# Designing a minibinder against FlhA

The target is the flagellar biosynthesis protein FlhA from Enterobacterales.

Target sequence: MQVMSLDPTLERLLTQAVAGGSENTSFEPGLADTLIRETAVAAGRQESLGLPAVLLVPGSLRLLLSRFLRRTIPQLKVLSHNEVPEARIIKVTSIIGGRT

Starting binder: QRLAGGLTIEEVRRYARGEERPDREALKEAAREQYERVRERSSPLVERAYDANIESDDPQDIAPLVLMIRILYGLN

This is the structural model for those sequences.
């Protein structure tokens, strides 16, 4: 099962923002463009191959990211780790928000 | 401490986690005000996400706009 994942720094930033903990974060210009553009590109690649476009996230981010992205990237499925069957082999094919 | 429309950011966080039933109109007011602050620098994809969700009857489509715009553009 091929999946996209978030860059660990971006994942931690979003997790902290949702949890309401210490918000000692400095946002990079263009972070919004990076999140949406890279996810759309990776989802489009999977679609062109006839494969599911899956973004795997912590459970705390599932609802937020699904609702934010689903209307603009309708082929995207946002899953939490506990929604993937344990017997399934996971291949991370894209890290969203990583350096290029 | 309070967004346009009167909500606190913590109230919006609880809704984004699925923990509460917020006021849809208050969420829309907060989202609109925050989007106006970033509109000139927002990407076409952020604009589409905003436009697709802002008039939704489901508050669960609107609360993510408030949080994500705040987080991604460094507001407040």
């Amino acid at each position: 099962m091929q999946v996209m994942s978030l860059d660990p720094t971006l994942e931690r930033l979003l997790t902290q923002a949702v949890a309401g903990g210490s918000e000692n974060t400095s946002f990079e210009p263009g972070l919004a463009d990076t999140l949406i553009r890279e996810t759309a590109v990776a989802a489009g690649r999977q679609e062109s191959l006839g494969l599911p476009a899956v973004l795997l996230v912590p459970g705390s981010l599932r609802l937020l990211l699904s609702r934010f992205l689903r209307r603009t990237i309708p082929q995207l499925k946002v899953l939490s780790h506990n929604e993937v069957p344990e017997a399934r082999i996971i291949k991370v094919t894209s890290i969203i928000g990583g350096r290029t | 401490q309070r967004l346009a429309g009167g909500l606190t950011i913590e109230e919006v966080r609880r809704y984004a986690r699925g923990e509460e039933r917020p006021d849809r109109e208050a969420l829309k007011e907060a989202a609109r005000e925050q989007y106006e602050r970033v509109r000139e620098r927002s990407s076409p994809l952020v604009e589409r996400a905003y436009d697709a969700n802002i008039e939704s009857d489901d508050p669960q489509d609107i609360a993510p706009l408030v949080l994500m715009i705040r987080i991604l553009y460094g507001l407040n």

All structures and binding effects here are computed predictions, not experimental findings.

## Candidate 1

Problem: The starting binder is the first reference. What does M68P, in its helix 4, do?

Solution: The predicted effect is negative. Binder Met68 rests against target Leu14, Leu64 and Phe68, whereas the proline version cannot be placed reliably. Proline probably both strains the helix and removes a long hydrophobic anchor.

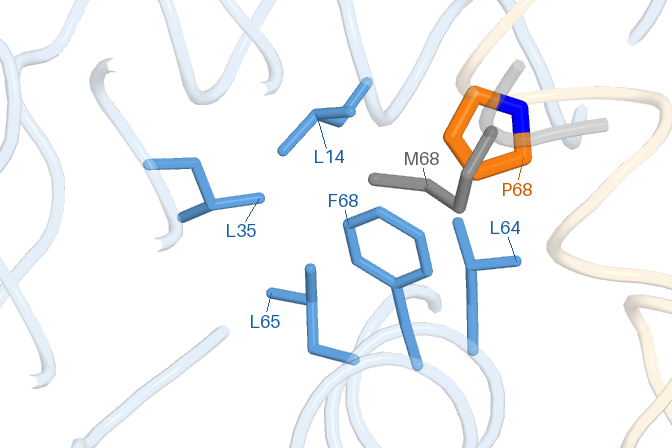
M68P near target Leu14, Leu64 and Phe68, with the old side chain gray, the new one orange and target residues blue. Each close-up shows one of several predicted models, with close polar atoms joined by dashes; the discussion ignores those that don't recur across predictions.

## Candidate 2

Problem: How does Q60Y, also in helix 4, fare?

Solution: The prediction is essentially unchanged, so the reference stays. Binder Gln60 only grazes target Leu63 and Arg67, and tyrosine merely brushes Arg67. The ring apparently finds little to grip.

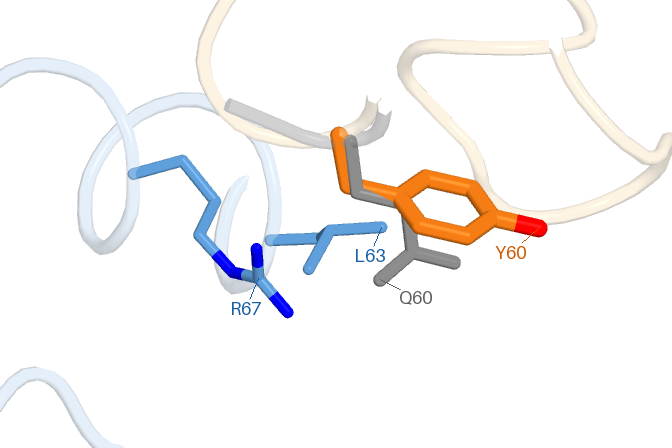
Q60Y beside target Leu63 and Arg67.

## Candidate 3

Problem: What follows from R70M in helix 4?

Solution: The predicted effect is neutral, and the edit is not kept. Binder Arg70 skims target Phe27, while methionine makes no lasting contact, suggesting that this position contributes little.

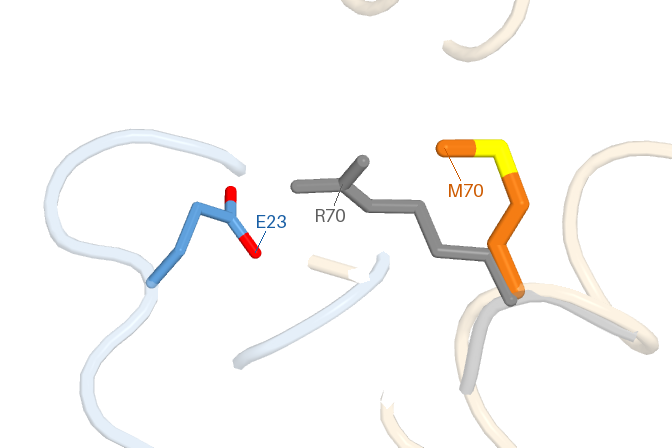
R70M near target Glu23.

## Candidate 4

Problem: How does P64A, within helix 4, compare with the reference?

Solution: It comes out far ahead in the prediction and becomes the reference. Binder Pro64 lies against target Leu64, Arg67 and Phe68; alanine keeps only Arg67, and some hydrogen bonds elsewhere disappear. These losses do not explain the gain. Plausibly, alanine restores a backbone hydrogen-bond donor and steadies the helix.

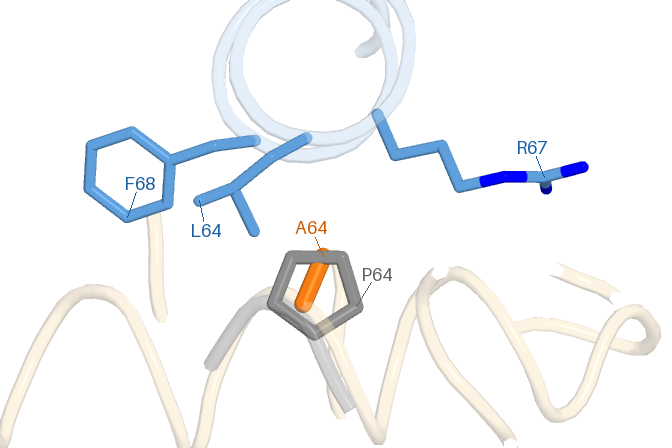
P64A with target Leu64, Arg67 and Phe68.

## Candidate 5

Problem: What happens with S42L, in a binder loop?

Solution: The predicted effect is negative. Neither side chain holds a contact with the target. Elsewhere, binder Arg17 gains contact with target Val18, while binder Leu65 loses target Phe68. The cause is unclear, though serine may suit the loop better.

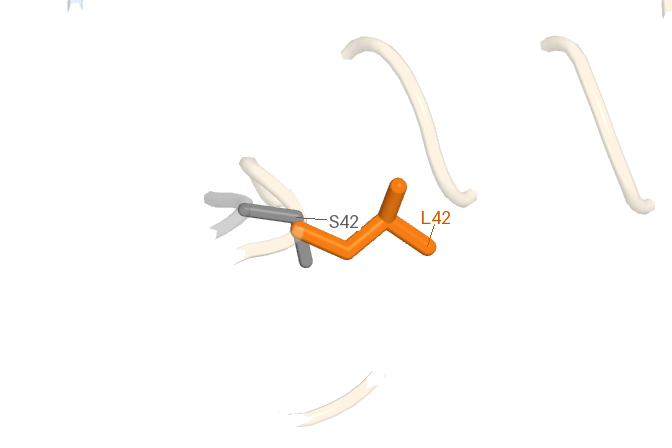
S42L, with no target residue close enough to draw.

## Candidate 6

Problem: What does L72V, late in helix 4, do?

Solution: This candidate falls far behind in the prediction. Binder Leu72 reaches target Leu31, Ala32, Leu35 and Phe68, but valine retains only Leu31 and Ala32. It probably gives up hydrophobic contact without offering anything in exchange, and its branched shape suits helices less well.

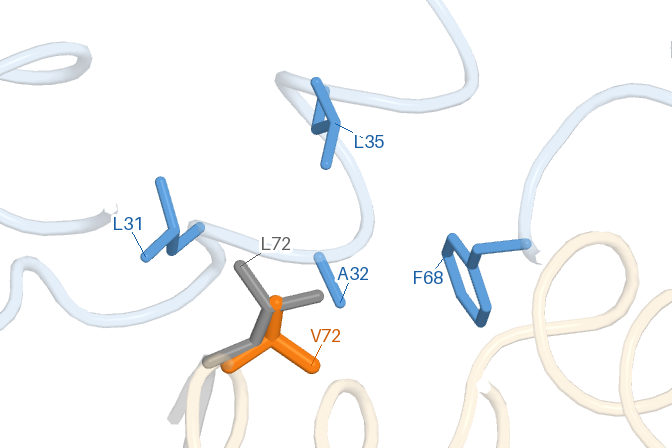
L72V among target Leu31, Ala32, Leu35 and Phe68.

## Candidate 7

Problem: How does G74H, in the binder's terminal loop, fare?

Solution: The prediction stays about level, and glycine remains. Histidine leans on target Phe27, which glycine hardly reaches, but binder Arg13 loses contact with target Gly20. The changes may offset each other.

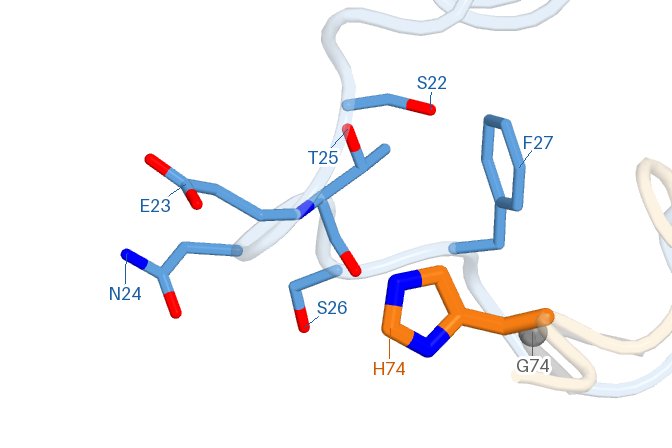
G74H beside target residues Ser22 through Phe27.

## Candidate 8

Problem: What is the effect of Y50F+R70L+L72Q, spanning helices 3 and 4?

Solution: The predicted effect is positive, and all three edits enter the reference. Binder positions 50 and 70 make no persistent target contact before or after. Binder Gln72 gives up leucine's contacts with target Leu35 and Phe68, but sits against Gly30 and Ala32, hydrogen-bonding to the backbone of Leu31, Ala32 and Asp33. An amide suits exposed backbone groups, although this candidate alone cannot assign credit.

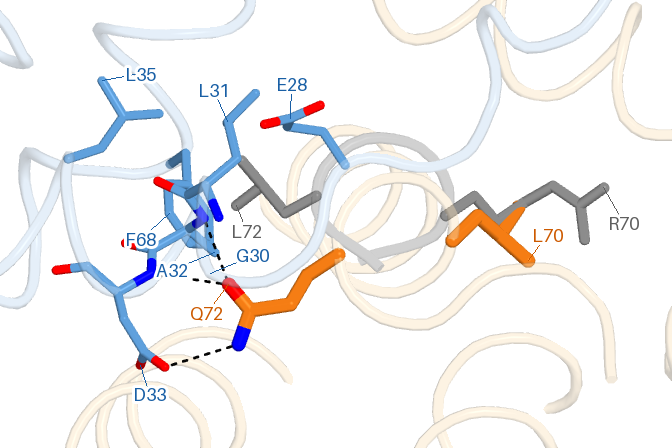
L72Q and R70L, with target residues including Gly30, Leu31, Ala32 and Asp33.

## Candidate 9

Problem: What does D61E in helix 4 change?

Solution: It comes out ahead in the prediction and is carried forward. Binder Asp61 forms salt bridges with target Arg67, Arg70 and Arg71. Glutamate keeps those to Arg70 and Arg71 while lying against Arg67 and Arg71, and binder Asp57 gains a bridge to target Arg71. The extra methylene likely adds packing while preserving the complementary charge.

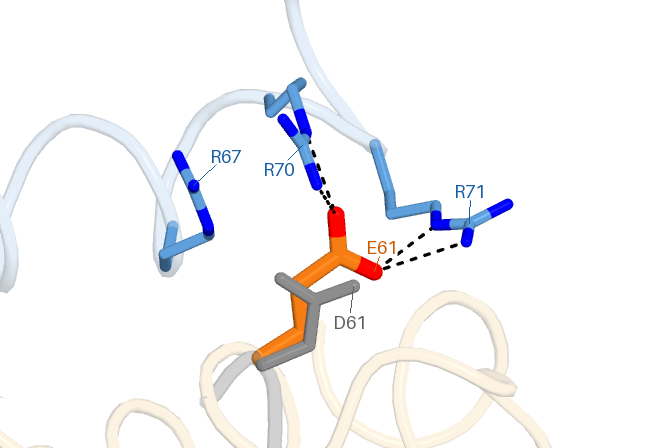
D61E facing target Arg67, Arg70 and Arg71.

## Candidate 10

Problem: How does R13N+A52R+L65G, in helices 1, 3 and 4 respectively, perform?

Solution: The predicted effect is strongly negative. Binder Asn13 preserves arginine's hydrogen bond to the target Ala17 backbone. Binder Arg52 presses against target Arg71, which loses its contacts with binder Asn53 and Asp57. Binder position 65 only grazes target Phe68 either way. Charge repulsion and a helix loosened by glycine are both plausible, but neither is isolated.

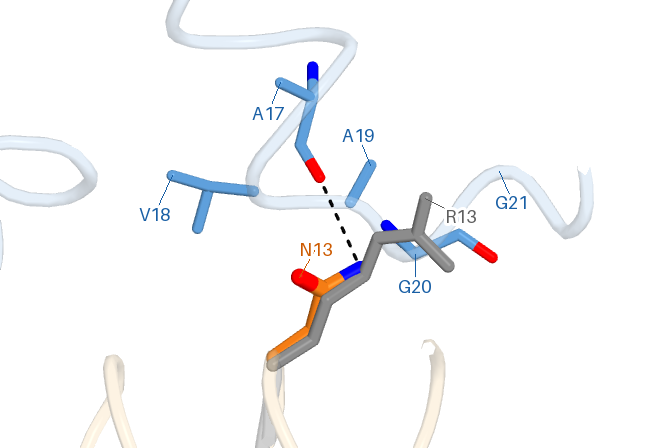
R13N near target Ala17 and Gly20.

## Candidate 11

Problem: What results from N53E+D58Y+M68G, in helix 3, the following loop and helix 4?

Solution: The candidate lands far behind in the prediction, with no dependable binding arrangement. In the reference, binder Asn53 touches target Arg71, binder Asp58 bridges target Arg67 and Arg70, and binder Met68 contacts target Leu14, Ala32, Leu64 and Phe68. Losing methionine is a suspect, given candidate 1, but losing the acid could also matter.

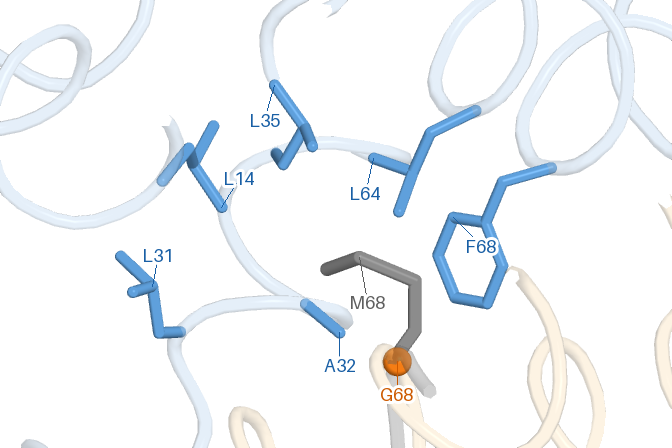
M68G among target Leu14, Ala32, Leu64 and Phe68.

## Candidate 12

Problem: What if Q72L returns leucine to helix 4?

Solution: The predicted effect is negative. Leucine regains target Phe68 but cannot make glutamine's hydrogen bonds to the backbone of target Leu31, Ala32 and Asp33. This isolated reversal supports a contribution from binder Gln72 in candidate 8: polar pairing seems worth more here than leucine's packing.

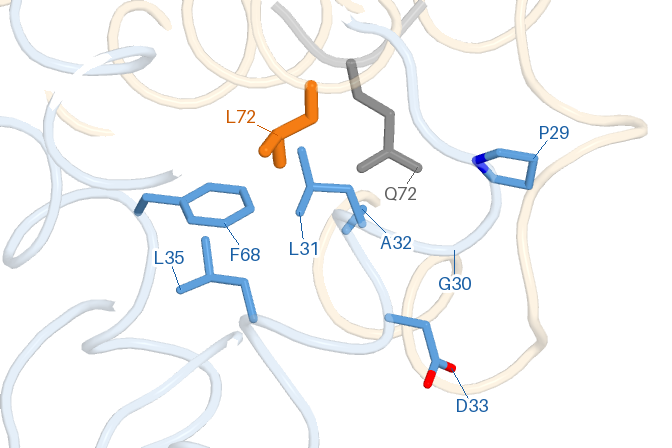
Q72L with target Leu31, Ala32, Asp33 and Phe68.

## Candidate 13

Problem: How does the loop edit G74H fare on the present reference?

Solution: It comes out far behind in the prediction. Neither glycine nor histidine now engages the target consistently, and the contacts do not explain the drop. The same edit was neutral in candidate 7, so its effect depends on the surrounding design.

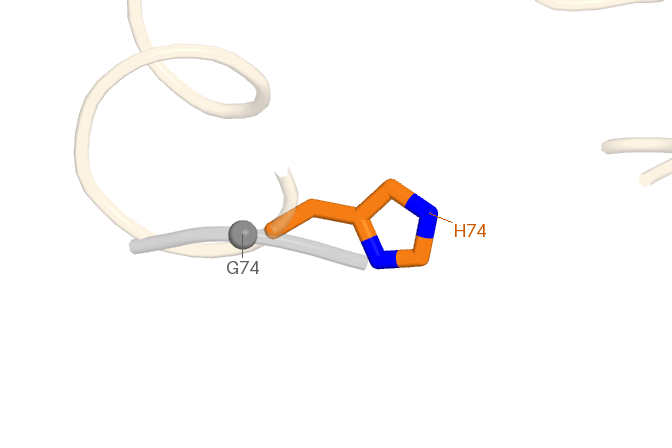
G74H, with no target residue within drawing range.

## Candidate 14

Problem: What does N53W+Q60D+A63D, across helices 3 and 4, do?

Solution: The predicted effect is negative. Binder Trp53 adds target Phe68 to its Arg71 contact, while binder Asp60 and Asp63 form salt bridges with target Arg70 and Arg67, respectively. However, the binder shifts, separating its Ala49 from target Phe68 and its Asp57 from target Arg71. The new contacts may come at the expense of the existing fit.

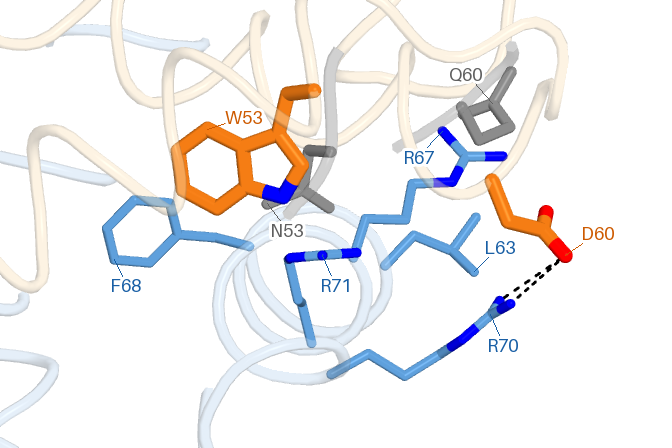
N53W and Q60D near target Arg67, Phe68, Arg70 and Arg71.

## Candidate 15

Problem: How does R41K+Q60D+E61D, in a loop and helix 4, compare?

Solution: In the prediction it trails by a wide margin. Binder position 41 stays clear of the target. Binder Asp60 adds a salt bridge to target Arg67, while binder Asp61 keeps its bridges but loses glutamate's packing against target Arg67 and Arg71. Reversing candidate 9 probably costs something, though the edits cannot be separated here.

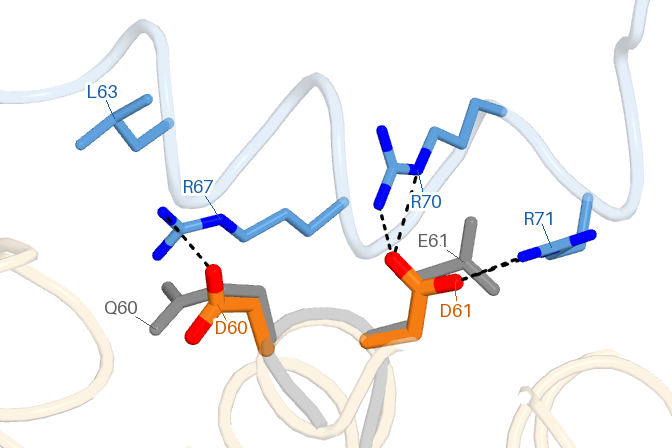
E61D and Q60D beside target Arg67, Arg70 and Arg71.

## Candidate 16

Problem: What is the effect of R13Q in helix 1?

Solution: The prediction hardly moves, and the reference stands. Like arginine, binder Gln13 hydrogen-bonds to the target Ala17 backbone and touches Gly20. A neutral hydrogen-bond donor appears sufficient.

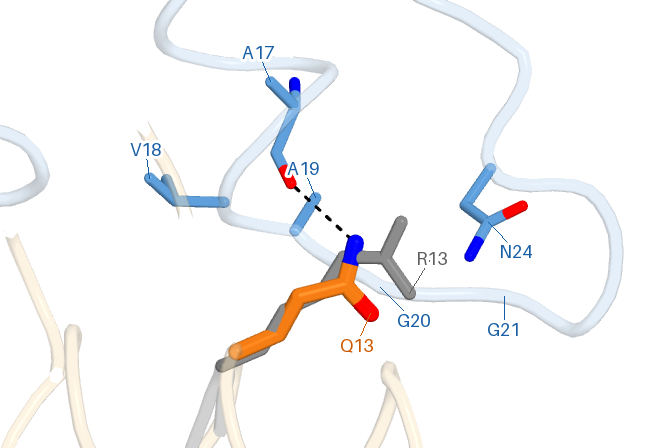
R13Q near target Ala17 and Gly20.

## Candidate 17

Problem: What does Q60D do alone in helix 4?

Solution: The predicted effect is strongly negative. Aspartate keeps glutamine's contact with target Arg67 and adds a salt bridge, yet binder Asn53 and Asp57 lose target Arg71, and binder Ala49 loses target Phe68. Another acid beside binder Asp57, Asp58 and Glu61 may upset their arrangement, which neutral tyrosine would not. This edit could also contribute to the setbacks in candidates 14 and 15.

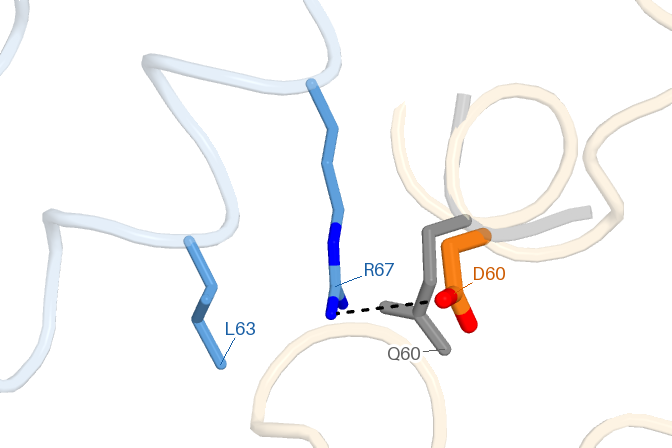
Q60D with target Leu63 and Arg67.

## The resulting design

Candidate 9 is the best overall, carrying Y50F+D61E+P64A+R70L+L72Q. It comes out far ahead of the start in the prediction, with a confidently modelled interface.

Final binder: QRLAGGLTIEEVRRYARGEERPDREALKEAAREQYERVRERSSPLVERAFDANIESDDPQEIAALVLMILIQYGLN

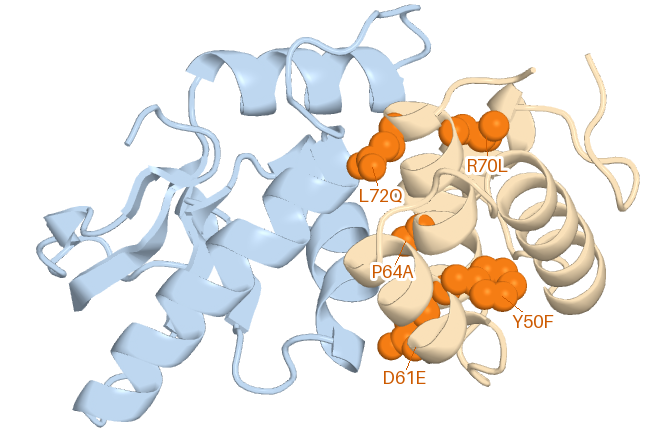
The final complex, with the target pale blue, the binder pale orange and side chains that differ from the start as orange spheres.

## What this target wants

The predictions favor an intact helix 4, with alanine rather than proline at binder position 64 and a long hydrophobic side chain, Met68, against target Leu14, Leu64 and Phe68. At binder position 72, they favor glutamine, which bonds to the backbone of target Leu31 through Asp33; leucine is less favored, and valine falls well behind leucine.

Target Arg67, Arg70 and Arg71 are met by binder Asp57, Asp58 and Glu61, with glutamate preferred to aspartate at 61. Binder position 13 appears to need only a hydrogen-bond donor. Binder Arg17, Ser43, Leu45, Ala49, Ser56, Leu67 and Ile71 also contribute modelled contacts, but their alternatives are untested.

The predictions argue against aspartate at binder position 60, proline at 68, leucine at 42 and, in the final design, histidine at 74. An added salt bridge is not necessarily an improvement when contacts around target Phe68 and Arg71 are lost with it.